# Side-chain swaps in a minibinder against a Yx(FWY)xxD lipoprotein

A tryptophan on a short strand is the most distinctive residue of the site studied here, on a lipoprotein with a Yx(FWY)xxD motif from Pseudomonadota. Leucines lie beside it, and a nearby loop presents proline, glycine and arginine in succession. The binder is a helical protein of 70 residues. All structures and binding effects described here are computed, and none has been measured.

Target sequence: MRLQTLTCLSLLMMVAGSAVADSTNPPATLQFRETKLGKVLATRDQMTLYVFADDQPGRTMCYKDCLEHWEPYHAEANDQGFKHFSLLWRADETLQWAYKGQPLYTYKGDTRPGEVNGYKVDPKWSPARPLDPKKN

Starting binder sequence: NELKELEYKITQAMNNQMLQFYRMAAALEAEVAESGSPKVAEQLAELKEVMKEFKKMMMEFYELMDKLNQ

In silico complex, binder last:
Amino acid sequence: MRLQTLTCLSLLMMVAGSAVADSTNPPATLQFRETKLGKVLATRDQMTLYVFADDQPGRTMCYKDCLEHWEPYHAEANDQGFKHFSLLWRADETLQWAYKGQPLYTYKGDTRPGEVNGYKVDPKWSPARPLDPKKN
Amino acid sequence: NELKELEYKITQAMNNQMLQFYRMAAALEAEVAESGSPKVAEQLAELKEVMKEFKKMMMEFYELMDKLNQ
């Protein structure tokens, strides 16, 4: 058996191999920001994160026209999921953060930390909110 | 329901595996750039073929799930 099949075996062993938790650059960094709409998830730069109602669990449906106003919250190659945050692979071969399986975005109309201008633009979009403490 | 939960788990596993392939490819690309090794370049090409087939399987799975959700 060649060491190239070790590559295949390594792929199998690597399925569980993300034991290095706590990426230095997770989305939100578990920082909840108080806004006029209550607590929301925010980027490290304190920009509000949103979710899209048409997205599927772990899969984004936001392409083309959707991207005119909404920016995927991209992950880097060395980022790792933790707790309720995971990564998904977009069809354009980039990575996107997800919270509880919902892909995360910023709104291009938000220009300052704490703004929630994406709230009333389209009913399919809403700020990403933390887990309900009573349901945890 | 249980079917939607299973769909999510499979999607999550596929995303995690594709991420691992991406990281392996990036590491091999860096090694090729540093060393110029023809053997490492061949390993990278083999990995890219595996990634291509995995993407195809992912798209087929999504197509099936979209049909079931109609």

In the starting model, the binder's first helix lies across the site. Its Y8 rests against target P57 and G101, and its T11 against G58. Binder N15 hydrogen-bonds to the backbone of target G58 and W89 and touches L88. Further along, binder M18 meets target W89, L19 meets L87 and L95, and Y22 meets A77, while R23 hydrogen-bonds to the backbone of A77 and D79. On the second helix, K55 forms a salt bridge with target E93, Y62 leans on target R59, and D66 pairs with the charge of that same arginine.

Every swap is in the binder. Each variant is built on the working design, meaning the best design so far, and is compared with it.

## Y8->Q and Y62->E

It seems from the prediction that Y8->Q and Y62->E, placed together in the starting design, are unfavorable to binding. The swaps remove the rings that cover target P57 and G101 at one spot and R59 at another, and the variant cannot be placed reliably on the target. Glutamate could in principle pair with R59, but both new side chains offer less packing surface than tyrosine. That loss is a plausible cause, although it cannot be assigned to either position. The starting design stays.

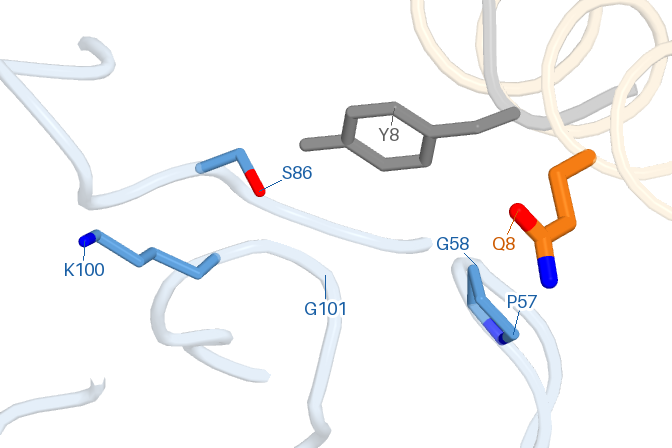
Y8->Q is shown near target P57, G58 and G101, with the old side chain gray, the new one orange and target residues blue, as in all the close-ups. Only one of the repeated predictions is pictured each time, with dashes for its possible hydrogen bonds; the description keeps to bonds found in a majority of the models.

## Y8->M and F21->L

If Y8->M and F21->L are introduced, the predicted verdict for binding is essentially no change. Methionine keeps the contact with target P57 but gives up G101, and position 21 has no lasting contact with the target as either phenylalanine or leucine. The binder shifts, and its K55 gains a hydrogen bond to the backbone of target A91. In this combination, a flexible nonpolar chain appears able to stand in for the ring at position 8. Neither swap is kept.

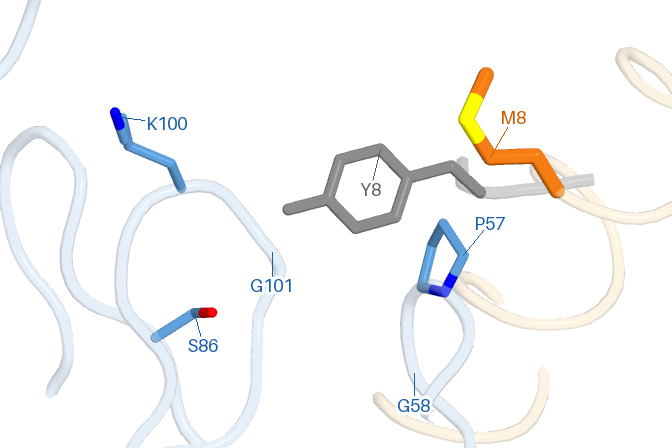
Y8->M is shown with target P57, G58, S86, K100 and G101.

## T11->S

What T11->S is predicted to do to binding is strengthen it. Serine lies against target G58 as threonine does, but the binder settles into a new position. Binder Y8 now reaches target Q56, Q12 comes to rest on P57, and N15 trades its hydrogen bond to the G58 backbone for one to the L87 backbone.

Glycine has no side chain, so a helix can approach it closely. Removing threonine's methyl group probably lets the helix sit more comfortably against this loop. T11->S enters the working design.

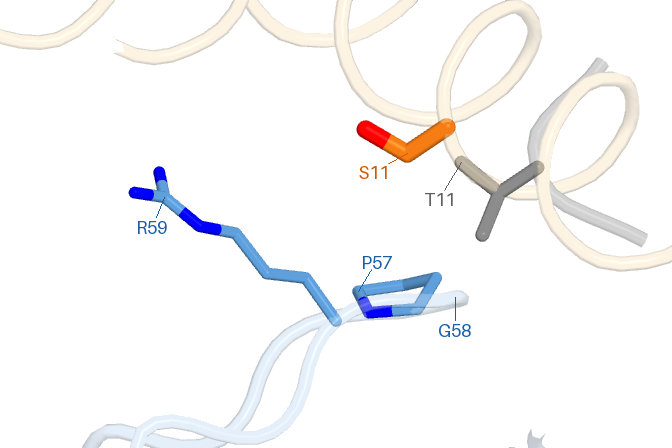
T11->S is shown beside target P57, G58 and R59.

## F21->Y

Binding to the target is modelled for the F21->Y variant, and the result is a large loss relative to the working design. F21 has no stable contact with the target, yet adding a hydroxyl leaves the complex without a dependable arrangement. The contacts do not explain this. The hydroxyl may be poorly accommodated in nonpolar surroundings, but that is conjecture. F21 is retained.

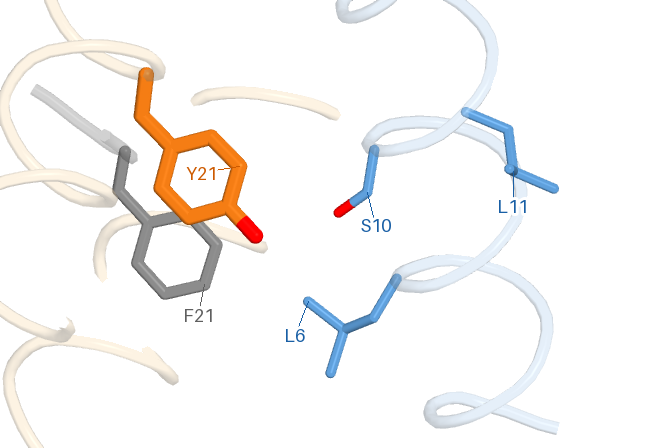
F21->Y is shown with target L6, S10 and L11.

## K55->L

It seems that K55->L, when placed in the working design, is unfavorable to predicted binding. Lysine does double duty here, laying its hydrocarbon stem on target W89 and offering its charged tip to E93. Leucine has a nonpolar surface but is shorter and cannot form a salt bridge, and no trustworthy placement emerges for the variant. The position appears to need reach and a polar end as well as packing, and K55 stays.

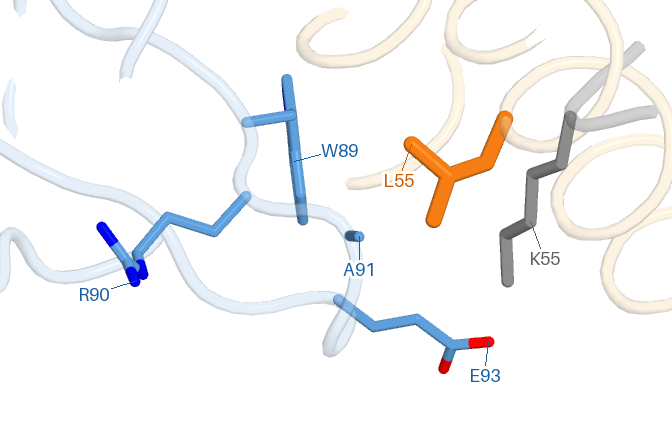
K55->L is shown with target W89, R90, A91 and E93.

## Y8->L and F21->M

If Y8->L and F21->M are introduced, the computed verdict for binding is impairment. Y8 spans target Q56 and P57 in the working design, whereas F21 holds no regular contact, and after the swaps the binder's position becomes uncertain. Branched leucine may fit the loop less well than tyrosine or the longer methionine. Position 21 is sensitive in its own right, however, so either swap could be responsible. Both are dropped.

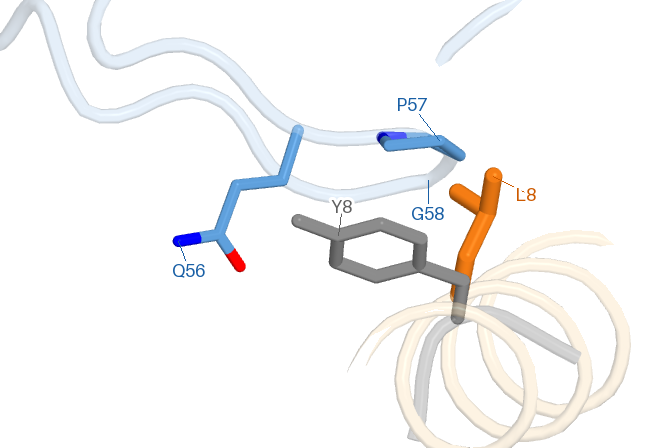
Y8->L is shown near target Q56, P57 and G58, with the variant laid onto the earlier design's pose.

## E46->R and D66->Q

What E46->R and D66->Q together do to modelled binding is weaken it sharply. Binder E46 does not engage the target, but D66 forms a salt bridge with target R59, which neutral glutamine cannot reproduce. The variant has no well-defined binding position. The missing charge pair is the more direct explanation, although reversing the charge at position 46 could also contribute. The working design is unchanged.

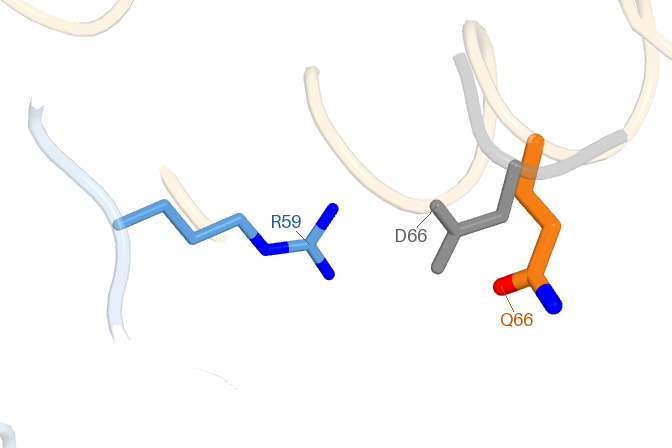
D66->Q is shown next to target R59, with the variant laid onto the earlier design's pose.

## A27->R and Y62->W

Predicted binding is examined for the variant with A27->R and Y62->W, and the result is a gain over the working design. Position 27 makes no sustained contact before or after. Tryptophan takes over from tyrosine against target R59, and binder K55 gains a hydrogen bond to the backbone of target A91.

An indole offers a broad, electron-rich face, well suited to arginine's flat, positive end. This makes Y62->W an attractive explanation, although the pair does not isolate its effect. Both swaps are carried forward.

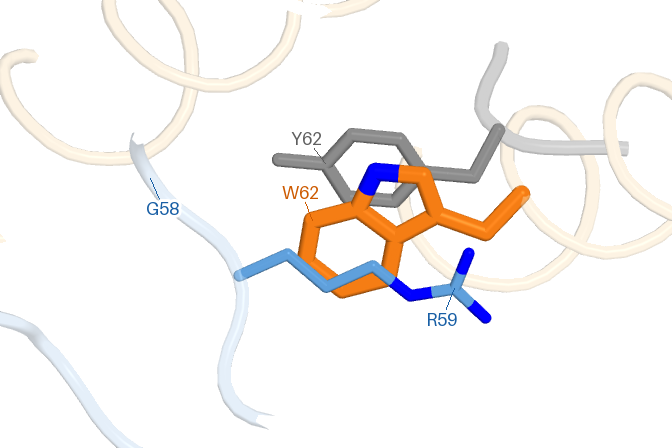
Y62->W is shown beside target G58 and R59.

## Q12->M and K55->Y

It seems that Q12->M and K55->Y, when placed in the working design, are unfavorable to computed binding. Position 12 moves from target P57 to L88. Tyrosine at 55 still lies against target W89 and A91 but lacks lysine's hydrogen bond to the A91 backbone.

The binder also shifts: its N15 returns from the target's L87 backbone to G58, its Y8 leaves Q56, and its M58 leaves W89. As with leucine, the result suggests that packing alone does not replace lysine at 55, although Q12->M may share the cost. Neither swap is adopted.

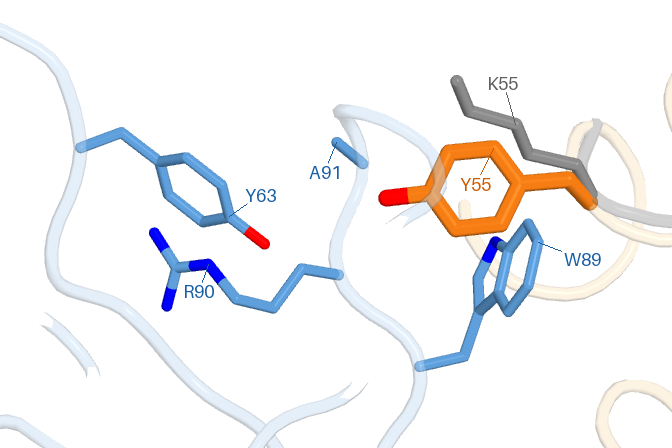
K55->Y is shown with target Y63, W89, R90 and A91, with the old binder laid onto the new pose.

## S11->K and E34->K

If S11->K and E34->K are introduced, the expected verdict for binding is impairment. Where serine sits against target G58, lysine hydrogen-bonds to Q56 and brings a positive charge close to R59. The binder moves, and its M59 loses touch with target A91. Position 34 stays out of the interface in either form.

Repulsion and extra bulk at position 11 probably outweigh the new hydrogen bond, in keeping with the advantage of serine over threonine. An indirect effect of E34->K is not excluded, and both swaps are discarded.

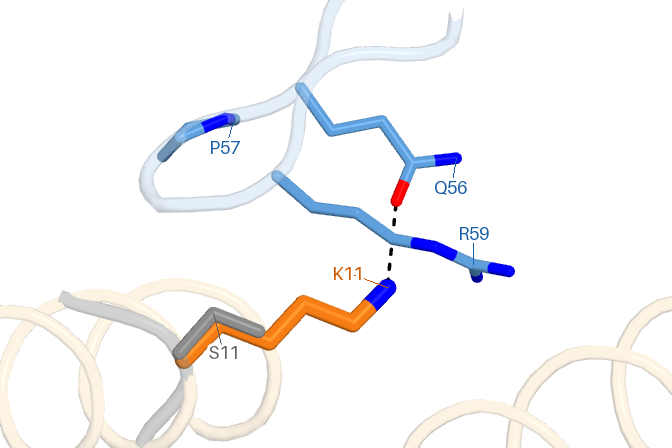
S11->K is shown with target Q56, P57 and R59, with the old binder laid onto the new pose.

## R23->V and K55->F

What R23->V and K55->F are predicted to do to binding is weaken it greatly. In the working design, R23 hydrogen-bonds to the backbone of target D79, and K55 to that of A91. Neither valine nor phenylalanine has a side-chain donor, and the model finds no convincing fit for the variant. The outcome agrees with the other replacements of K55, but the share due to R23->V is unknown. The pair is not kept.

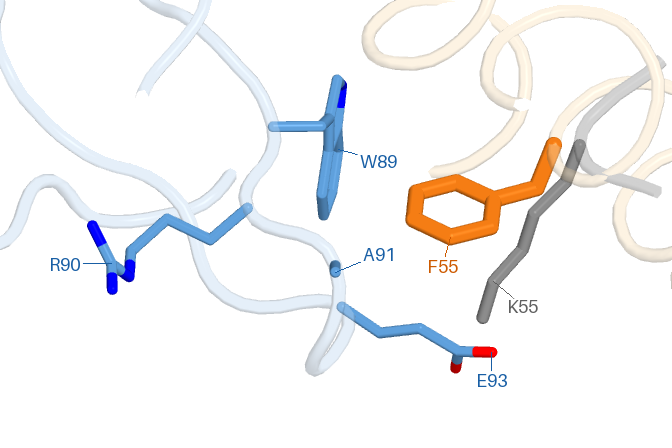
K55->F is shown with target W89, R90, A91 and E93.

## L19->E and R23->L

Binding is computed for the variant with L19->E and R23->L, and the result is a large loss relative to the working design. Binder L19 nestles among target L87, W89 and L95, while R23 supplies the hydrogen bond to D79. With both replaced, the binder cannot be positioned with confidence. Burying a carboxylate among nonpolar side chains is generally costly because it must shed water without gaining a partner. That casts suspicion on L19->E, though this variant alone cannot separate the swaps. Both are rejected.

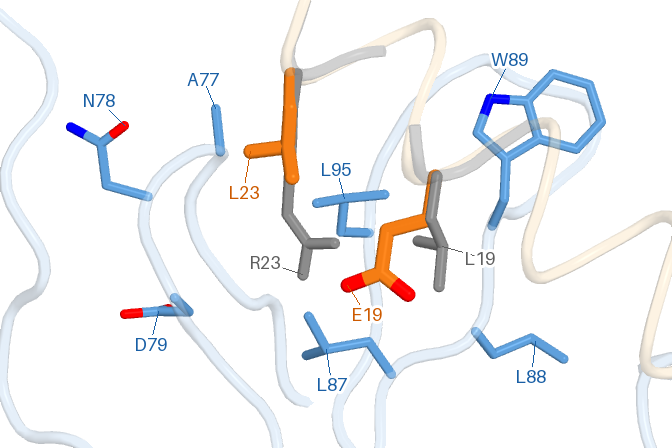
L19->E and R23->L are shown near target A77, D79, L87, W89 and L95, with the variant laid onto the earlier design's pose.

## W62->M

It seems from the model that W62->M, when placed in the working design, is strongly unfavorable to binding. The indole that lies on target R59 gives way to a narrow, flexible chain, and the complex no longer has a reliable geometry. This swap stands alone, so it shows directly that the position matters. Taken with the tyrosine and glutamate variants, it suggests that R59 is best met by an aromatic face. W62 remains.

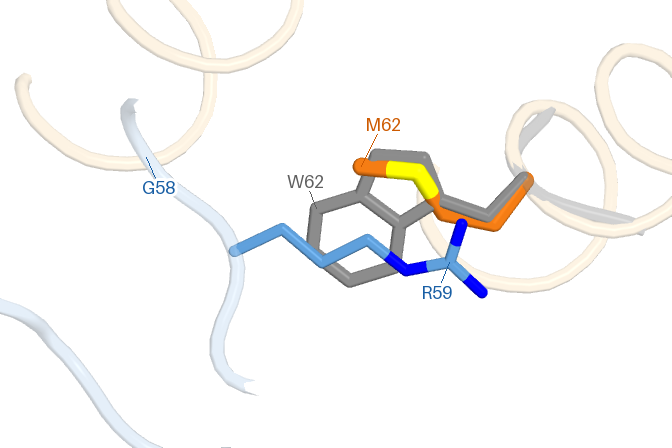
W62->M is shown beside target G58 and R59, with the variant laid onto the earlier design's pose.

## Q12->D

If Q12->D is introduced, the modelled verdict for binding is no appreciable change. Glutamine rests on target P57, whereas the shorter aspartate only grazes P57 and G58. Binder L19 also loses its contact with target L95. Neither contact appears essential, and the working design keeps Q12.

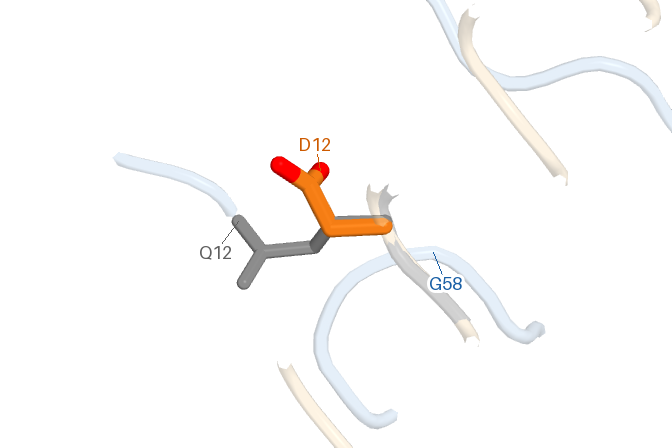
Q12->D is shown near target G58, with the old binder laid onto the new pose.

## F21->Y in the design carrying R27 and W62

What F21->Y does to predicted binding in this background is weaken it severely. Neither ring holds a steady contact with the target, but the binder is displaced. Its Y8, S11 and Q12 lose their contacts with target Q56, G58 and P57, respectively. Instead, binder K4 hydrogen-bonds to Q56, Y8 meets G101, and N15 bonds to the G58 backbone.

This partly undoes the arrangement that follows T11->S, which may account for the loss. Why the hydroxyl moves the binder remains unexplained, and F21 again stays.

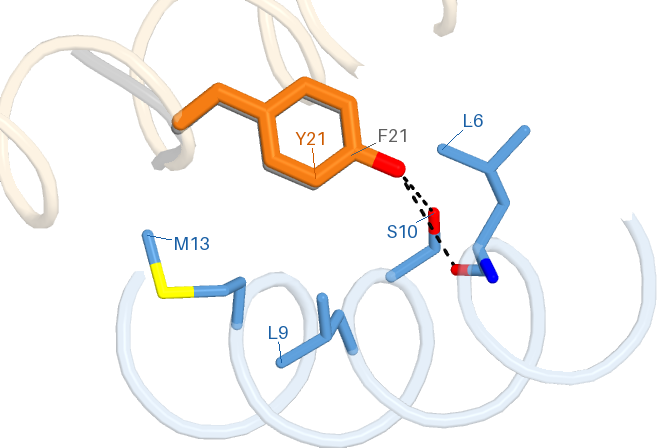
F21->Y is shown with target L6, L9, S10 and M13, with the old binder laid onto the new pose.

## M58->A

Binding is predicted for the M58->A variant, and the result is near parity with the working design. Alanine cannot reach target W89 as methionine does. Binder Y22 also parts from W89, and L19 from L95. These losses cost little, perhaps because other binder residues still cover the tryptophan. The swap is not carried forward.

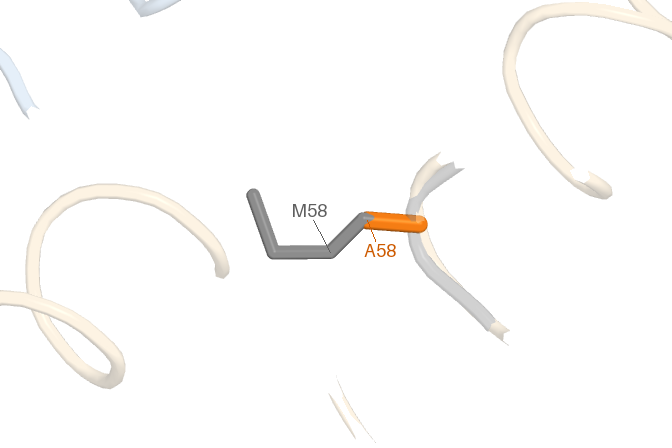
M58->A is shown with the old binder laid onto the new pose, and no target residue is close enough to be drawn.

## E7->S

It seems that E7->S, when placed in the working design, is largely inconsequential for computed binding. Glutamate only brushes target Q56 and R59, and serine makes no persistent contact. The contact between binder L19 and target L95 again lapses. An acid merely in the vicinity of R59 appears to add little. E7 is left in place.

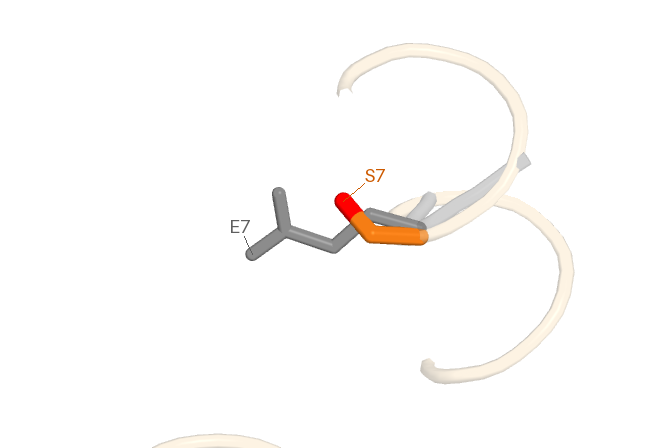
E7->S is shown with the old binder laid onto the new pose, and no target residue lies near enough to appear.

## R23->L

If R23->L is introduced alone, the predicted verdict for binding is little or no change. The hydrogen bond to target D79 disappears and leucine just skims A77, while binder Y22 gains a hydrogen bond to the backbone of target E93. Arginine's bond is therefore dispensable or compensated. Since R23->L is tolerated in the same working design, the earlier loss with L19->E and R23->L points to the glutamate. R23 is kept.

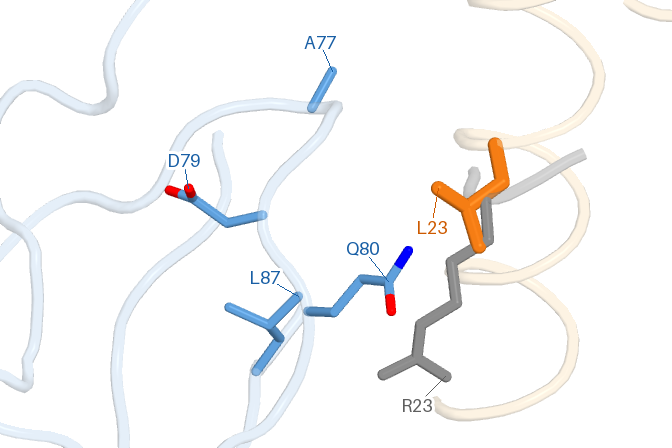
R23->L is shown with target A77, D79, Q80 and L87.

## Q20->E and Y22->V

What Q20->E and Y22->V together are expected to do to binding is strengthen it. Position 20 has no consistent target contact in either form. Tyrosine at 22 touches target A77, W89 and L95, whereas valine touches only A77, and binder L19 loses L95 as well.

The contacts thus shrink and do not explain the gain. A smaller side chain might relieve crowding, or the added charge might act indirectly, but neither swap can be credited separately. Both enter the working design.

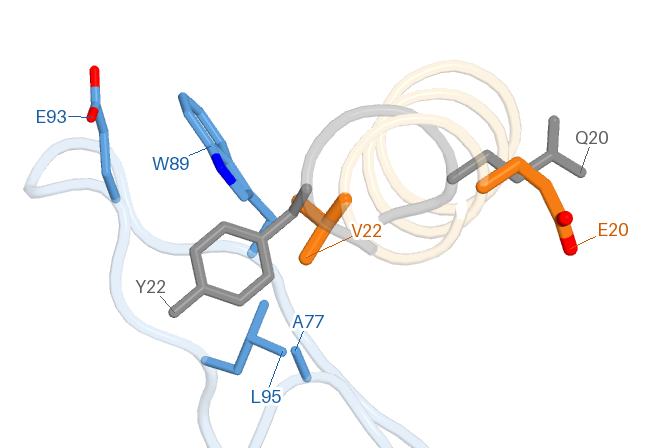
Y22->V and Q20->E are shown with target A77, W89, E93 and L95.

## The resulting design

The best design overall carries T11->S, Q20->E, Y22->V, A27->R and Y62->W. Its predicted binding is far better than that of the starting design, and its interface is modelled with confidence.

Final binder sequence: NELKELEYKISQAMNNQMLEFVRMAARLEAEVAESGSPKVAEQLAELKEVMKEFKKMMMEFWELMDKLNQ

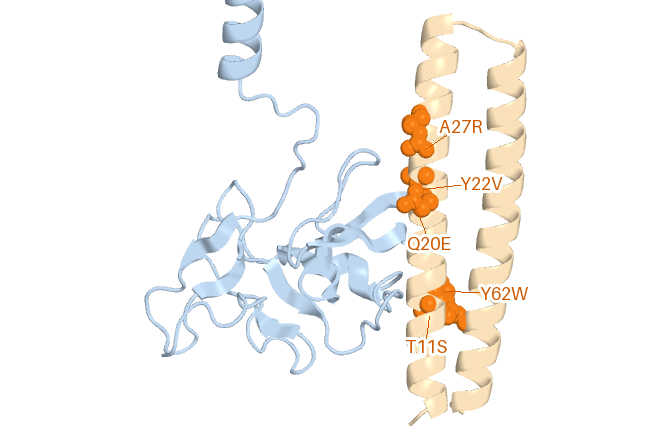
The whole final complex is shown with the target pale blue, the binder pale orange and the side chains that differ from the start as orange spheres.

## What this target wants from a binder

Around target W89, the predictions favor nonpolar packing bordered by well-placed polar groups. Binder M18, K55, M58 and M59 cover the tryptophan, although M58 can be trimmed at little cost. N15 hydrogen-bonds to the target backbone at L87 and W89, but neither it, M18 nor M59 is tested by a swap. Position 19 is best kept hydrophobic against target L87, and valine suffices at 22 against A77, at least alongside E20. Lysine is preferred at 55, where it also bonds to the A91 backbone and pairs with E93. Every variant with leucine, tyrosine or phenylalanine there fares worse.

At the target loop from Q56 to R59, the predictions favor a small serine at binder position 11 against G58 and a large aromatic residue at 62 against R59. They also support keeping D66 as the arginine's charge partner and Y8 over P57, though that evidence comes from paired swaps. Positions 7, 12 and 23 each tolerate a substitution.

The changes to avoid, according to the models, are a bulky positive residue at 11, an acid at 19, loss of the ring at 62 and loss of lysine at 55. Tyrosine at 21 is also strongly disfavored, even though that position has no steady contact with the target.